# Shaping a nanobody against a CoA-binding domain

The target was a CoA-binding domain-containing protein, and the sequence used here may represent just one domain of it. The binding site spanned several loops and neighbouring helices, offering both hydrophobic side chains and exposed backbone for hydrogen bonds.

Target sequence: MTTLDPIDQFLQGNVFAVVGASDNRQKYGNKVLMAYLKSGYRAIPVNPTADEIEGQVVYPNLSAIAEPVHGVSVITPPSVTEKVVREAIDLGIQHIWLQPGAESETAIRIAQEAGVEMLHSGPCLLVALALR

Starting nanobody: QVQLVESGGGLVQPGGSLRLSCAASGFTSDIAFIAWFRQAPGKEREGVSWLYLKTGSTTYVDSVKDRFTISRHNANNTVYLQMNMLKPEDTAIYYCAALVITINSRGIFAEWYWGQGTQVTVSS

Co-folded model of the target and the binder:
């Protein structure tokens, strides 16, 4: 039985949405998407304008995803992060990971008030997966 | 000129200790993370420990938990890896790496910078 380390708990699911995914391989959102895929997870890119990223079908927002999503990795500017977190909570998503650069004090408070499990202010998916 | 310089490697007996140092210089953007990676002979590079500089938060791979400690010296911009209870399987080249995260109008970008490595050998 693995410990209840918050990162390990987040990664116990199999289906993740990557909000802020990009086809630009220099962007953090591309690196996060690829880290999930290389580690064997189902990762669904979310981007308002792209149709396909790294061979994956792209959805314009979380609400457009027709399957259950275990957790959301957020790689958006802080002002956008608040909106994404509200949408995730409204959809009943229980696991949210704000990547470095995406943190918003408002978004963190909203998740706390809703009882959502949120990783923020330190953990980074790239470092956690170590590109295994 | 961006530069990461590791030091403190060497030969040590099983059960011994070493302290590695990573000095970062020349960065114009704030470094988000300083991390230690290692690569044993014939193996792929793996993550060991990392430190989020903004908050001081630390993370460790399971194989080194309770034996290794990553820390920062506030005065020198130097990050350390204290390695205790060393085992032969800890033998590797240890690399310091810096992750720079840049936020601009075009989005969030991430880039890794690497040191040259320092050898740690745990052997009788």
């Amino acid at each position: 039985m693995t410990t209840l380390d918050p990162i390990d708990q987040f990664l116990q699911g199999n289906v993740f949405a990557v909000v802020g995914a990009s086809d630009n391989r220099q962007k953090y959102g591309n690196k996060v998407l690829m880290a999930y895929l290389k580690s064997g997870y189902r990762a669904i890119p979310v981007n308002p304008t792209a149709d396909e990223i790294e061979g994956q079908v792209v959805y314009p927002n979380l609400s457009a995803i027709a399957e259950p999503v275990h957790g959301v990795s957020v790689i958006t500017p802080p002002s956008v992060t608040e909106k994404v977190v509200r949408e995730a909570i409204d959809l009943g998503i229980q696991h949210i990971w704000l990547q470095p650069g995406a943190e918003s004090e408002t978004a963190i408070r909203i998740a706390q008030e809703a009882g959502v499990e949120m990783l923020h202010s330190g953990p980074c998916l790239l470092v956690a997966l170590a590109l295994r | 000129q961006v530069q990461l310089v590791e030091s403190g490697g060497g030969l040590v007996q099983p059960g011994g200790s070493l302290r590695l140092s990573c000095a970062a210089s020349g960065f114009t953007s704030d470094i988000a993370f300083i991390a230690w990676f290692r690569q044993a002979p014939g193996k792929e590079r793996e993550g060991v420990s990392w430190l989020y500089l903004k908050t001081g938060s630390t993370t460790y791979v399971d194989s080194v938990k309770d034996r290794f400690t990553i820390s920062r010296h506030n005065a020198n911009n130097t990050v350390y890896l204290q390695m205790n209870m060393l085992k032969p399987e800890d033998t590797a080249i240890y690399y310091c790496a810096a992750l720079v995260i840049t936020i601009n109008s075009r989005g969030i970008f991430a880039e890794w910078y690497w040191g040259q490595g320092t050898q740690v050998t745990v052997s009788s």

All structures and binding outcomes described here were computed, not measured. Residues are numbered sequentially along each chain, without an antibody numbering scheme.

At the start, the nanobody's third binding loop, CDR3, made hydrogen bonds involving backbone atoms from R106, I108 and A110 to target K27, Y28 and Q26, respectively. Binder F33, W50 and W112 gathered around target V127. Each variant was made from, and compared with, the best design so far, called the parent sequence.

## CDR3 and the neighbouring CDR2

Introducing F109W gave no real shift in predicted binding. The binder's phenylalanine had rested against target Q26 and K27, and the larger tryptophan also reached N24. That extra reach brought no evident benefit, so the parent sequence stayed.

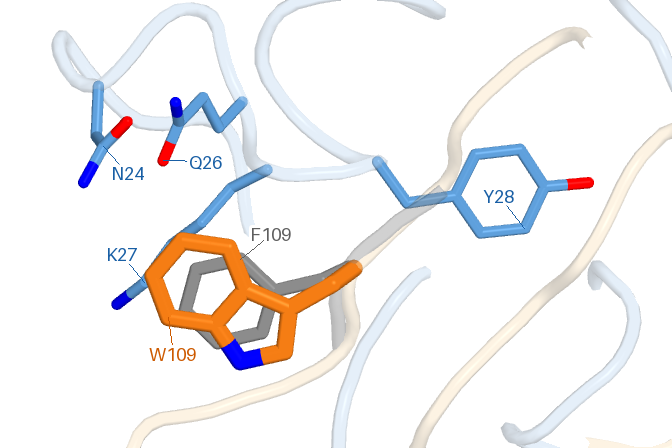
F109W, with the old side chain in gray, the new one in orange, and target N24, Q26, K27 and Y28 in blue. Each close-up shows one of several predicted models, with close polar atoms joined by dashes; the text counts only contacts that most of the models share.

As for T55N with R106Y, the variant was predicted to bind much like the parent sequence. In CDR2, asparagine turned a glancing contact with target S121 into a hydrogen bond to its backbone. Binder Y106 preserved the backbone hydrogen bond to target K27, suggesting that this bond did not need arginine. Neither replacement was kept.

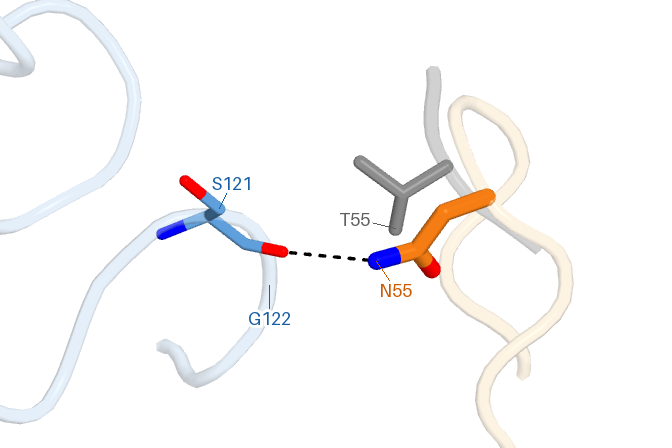
T55N beside target S121 and G122.

Next to the parent sequence, the variant with T59F and I108L bound about equally well in the model. Binder position 59, previously without a steady partner, now met target G122 and P123. Leucine at 108 retained isoleucine's contacts with target Y28, I75, T76 and G101 and added P77 and A102. The broader footprint did not earn the pair a place.

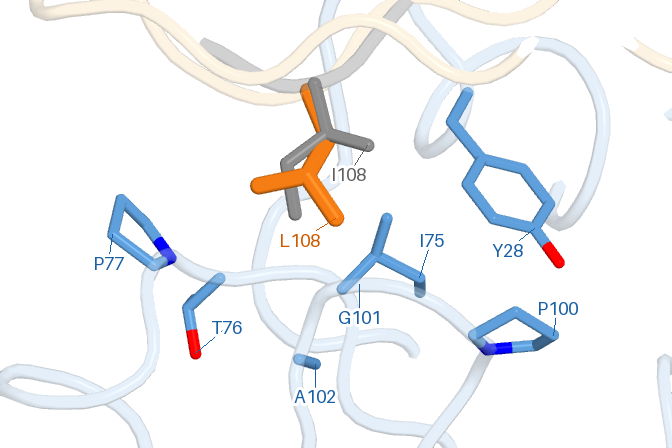
I108L among target Y28, I75, T76, P77, G101 and A102.

According to the prediction, L99G bound far worse than the parent sequence. This leucine, near the base of CDR3, had only grazed target C124, yet with glycine the binder could not be placed reliably. So faint a contact does not explain the loss. Perhaps leucine supported the loop's shape, which flexible glycine could not.

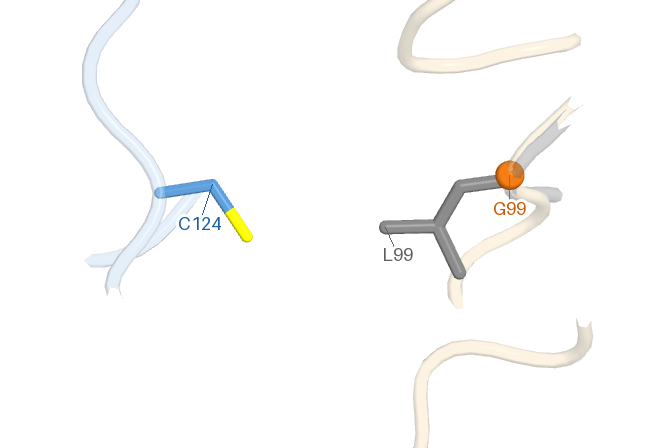
L99G laid onto the earlier design's pose, near target C124.

Once the binder acquired F109H, the complex was expected to be far less stable. Phenylalanine had lain against target Q26 and K27, whereas the histidine variant had no dependable binding arrangement. A smaller, more polar ring may have covered that surface less well.

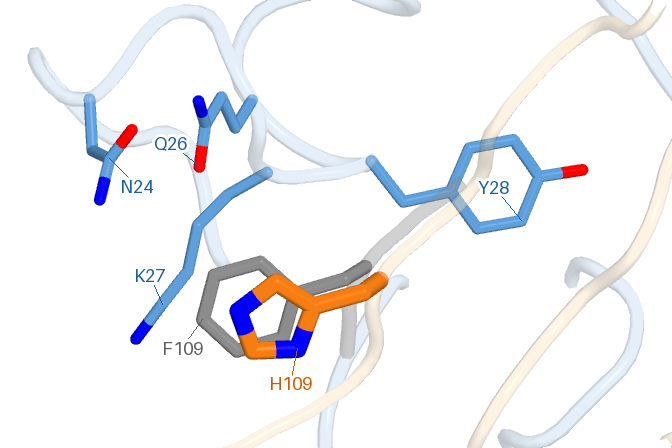
F109H with target N24, Q26, K27 and Y28.

The effect of L99E was a large drop in predicted binding. Leucine's light touch on target C124 gave way to an uncertain placement of the whole binder. Together with the glycine result, this suggested that position 99 needed hydrophobic bulk, which charged glutamate would supply poorly.

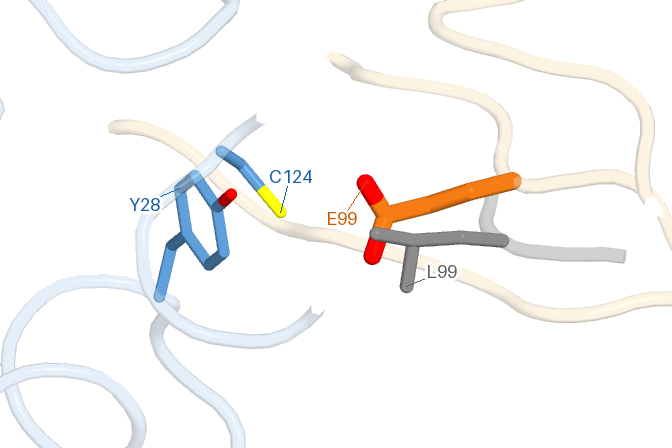
L99E near target Y28 and C124.

Introducing I101L and A110M together left predicted binding about the same. Leucine met target Y28 and P100 as isoleucine had. Methionine preserved alanine's backbone bond to target Q26 and contacts with Y28 and K31, while extending to L126. Elsewhere, binder Y52 gained target P100 and E103, binder K54 formed a salt bridge with that glutamate, and binder F33 lost target V127. The starting design remained the parent sequence.

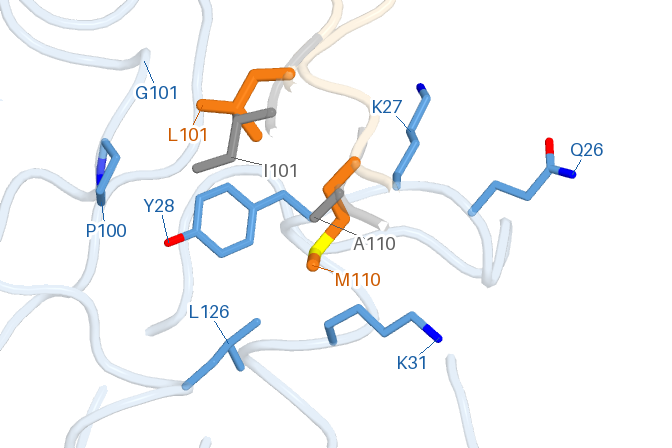
A110M and I101L with target Q26, Y28, K31, P100 and L126.

## CDR1 and the contacts along CDR3

With I31N and F109Y, the nanobody was predicted to bind much more tightly, and this became the parent sequence. In CDR1, asparagine brushed target P100 and G101, where isoleucine had made no lasting contact. Tyrosine sat against target Q26 and K27, just as phenylalanine had. Both replacements added polarity, which might suit partly exposed positions, but the contacts hardly explain so large a gain, and neither can be credited alone.

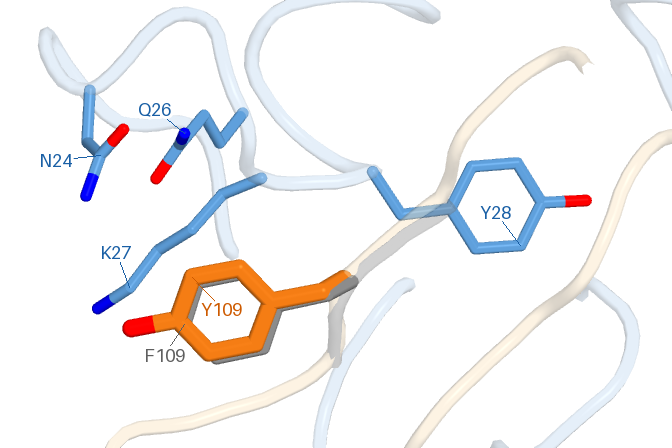
F109Y beside target N24, Q26, K27 and Y28.

Next to this new parent sequence, Y109R bound worse in the model. Arginine exchanged the ring's packing against target Q26 and K27 for a hydrogen bond to Q26, while binder W50 picked up target A130. A flat ring lying along those residues was apparently worth more than the new bond.

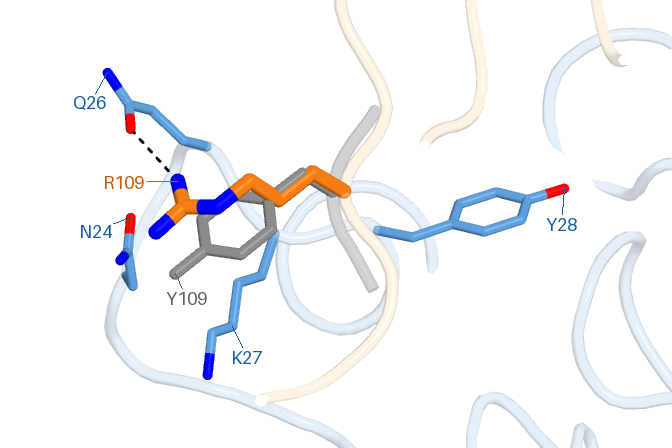
Y109R with target N24, Q26, K27 and Y28.

According to the prediction, L99I bound about as well as the parent sequence. By now binder L99 rested against target L126, and isoleucine did likewise, while binder F33 gained target G122. The replacement was not kept, but it fitted the idea that this position needed a hydrophobic side chain.

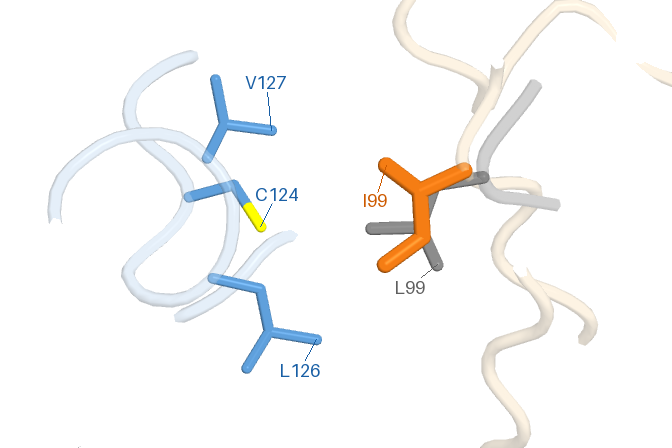
L99I near target C124, L126 and V127.

When the binder acquired I101W and Y109N, the modelled complex became far less stable. Tryptophan held on to target P100 but lost Y28, and asparagine only skimmed target Q26, K27 and Y28. New contacts from binder F33 and Y52 to the target's S121–P123 stretch did not compensate. Too much bulk at 101, the missing ring at 109, or both could have been responsible.

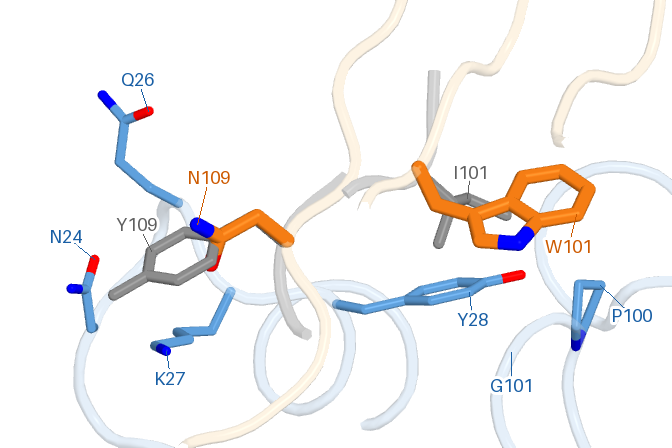
Y109N and I101W with target Q26, K27, Y28, P100 and G101.

F33S had little effect on predicted binding. The small serine gave up this CDR1 position's packing against target P100, C124 and V127. Meanwhile, binder Y52 gained target P100 and S121, and binder T55 hydrogen-bonded to the S121 backbone, so CDR2 may have made up the difference. The parent sequence kept its phenylalanine.

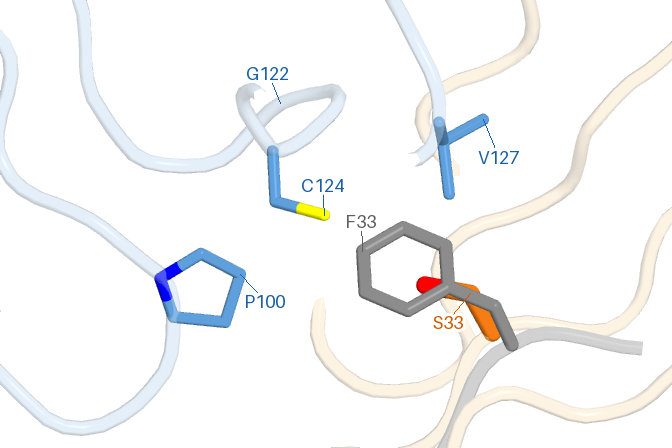
F33S with target P100, G122, C124 and V127.

Introducing Y109H brought a decline in predicted binding. Histidine still lay against target Q26 and K27, so a change of partners could not explain it. As with F109H, the smaller, more polar ring seemed a poorer match than a six-membered one.

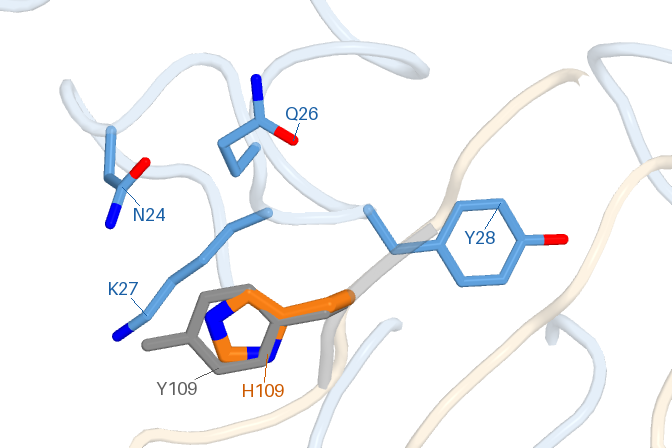
Y109H beside target N24, Q26, K27 and Y28.

As for I101Y with G107R, the variant was predicted to bind far more loosely. Binder I101 had nestled against target Y28 and P100, while binder G107 had no steady partner, and the variant yielded no trustworthy arrangement to compare. An aromatic at 101 may again have crowded the site, or the loop may have needed glycine's flexibility.

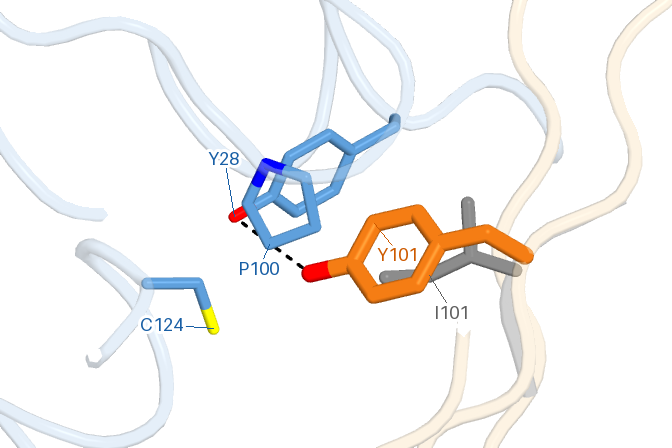
I101Y near target Y28, P100 and C124.

## CDR2, CDR3 and the target's helices

Compared with the parent sequence, the variant carrying Y52V and L99M was expected to bind about equally well. Valine maintained tyrosine's contact with target G122, and methionine added target V127 to leucine's contact with L126. Binder W112 also gained V127, but binder T59 lost target L131, and binder A110 lost its backbone bond to target Q26 and contact with K31. Gains and losses may have cancelled, and the pair was set aside.

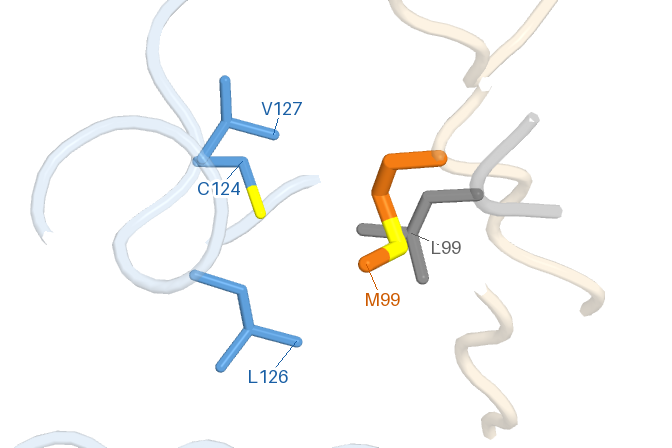
L99M with target C124, L126 and V127.

According to the prediction, I103M bound better than the parent sequence, and it was carried forward. In CDR3, isoleucine had touched target G101, whereas methionine reached target P78. Its longer, unbranched side chain probably made it easier to settle against the nonpolar proline ring.

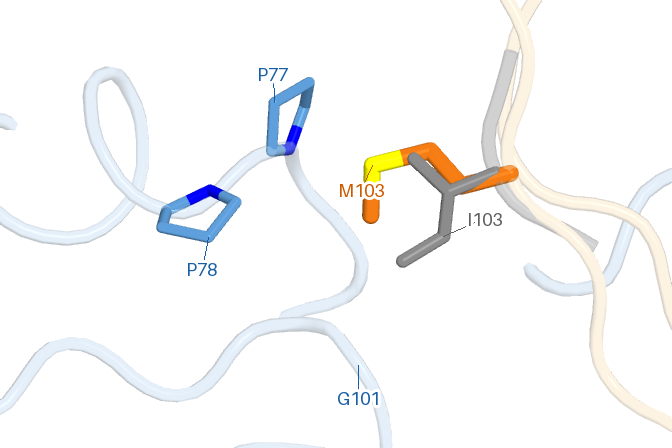
I103M beside target P77, P78 and G101.

With W50I added, the complex was expected to be more stable, and this replacement was kept too. Isoleucine at this CDR2 position met target V127 and L131, just as tryptophan had, while binder V61 lost its contact with L131. The contacts alone do not explain the gain, though a compact aliphatic side chain may have fitted those aliphatic partners more comfortably.

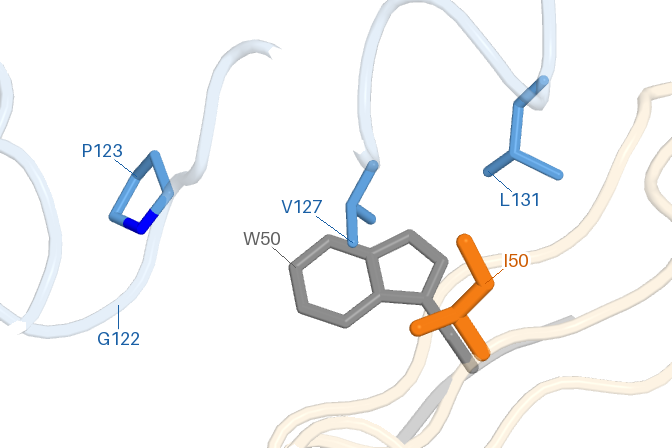
W50I with target G122, P123, V127 and L131.

## The whole interface

The best design overall carried I31N, W50I, I103M and F109Y. It was predicted to bind far better than the starting nanobody, with a confidently modelled interface.

Final sequence: QVQLVESGGGLVQPGGSLRLSCAASGFTSDNAFIAWFRQAPGKEREGVSILYLKTGSTTYVDSVKDRFTISRHNANNTVYLQMNMLKPEDTAIYYCAALVITMNSRGIYAEWYWGQGTQVTVSS

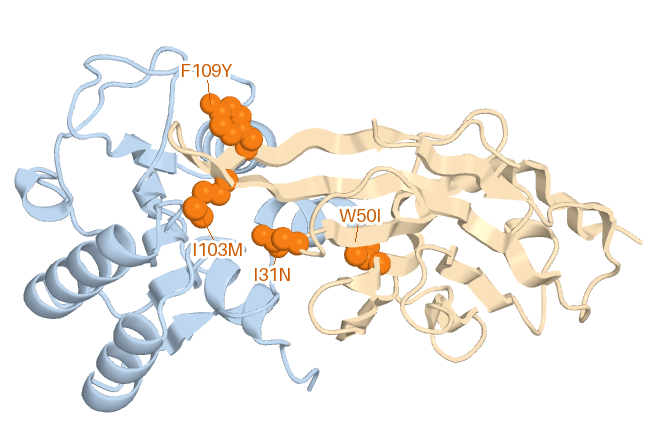
The final complex, with the target in pale blue, the binder in pale orange, and side chains that differ from the start as orange spheres.

The predictions favored a CDR3 running along target Q26–Y28, with backbone hydrogen bonds at binder positions 106, 108 and 110 and an aliphatic residue at 108 against target Y28, I75 and T76. Binder position 109 did best with tyrosine, which arrived together with asparagine at 31.

Around that core, they favored medium-sized hydrophobic side chains on the binder: leucine, isoleucine or methionine at 99 against target L126, isoleucine or leucine at 101 against target Y28 and P100, methionine at 103 against target P78, and isoleucine at 50 against target V127 and L131.

They argued against glycine or glutamate at binder position 99 and histidine or arginine at 109. Large aromatics at 101, asparagine at 109 and arginine at 107 were also suspect, though tested only in pairs. Extra contacts often left predicted binding unchanged, so side-chain shape and chemistry appeared to matter more than the size of the footprint.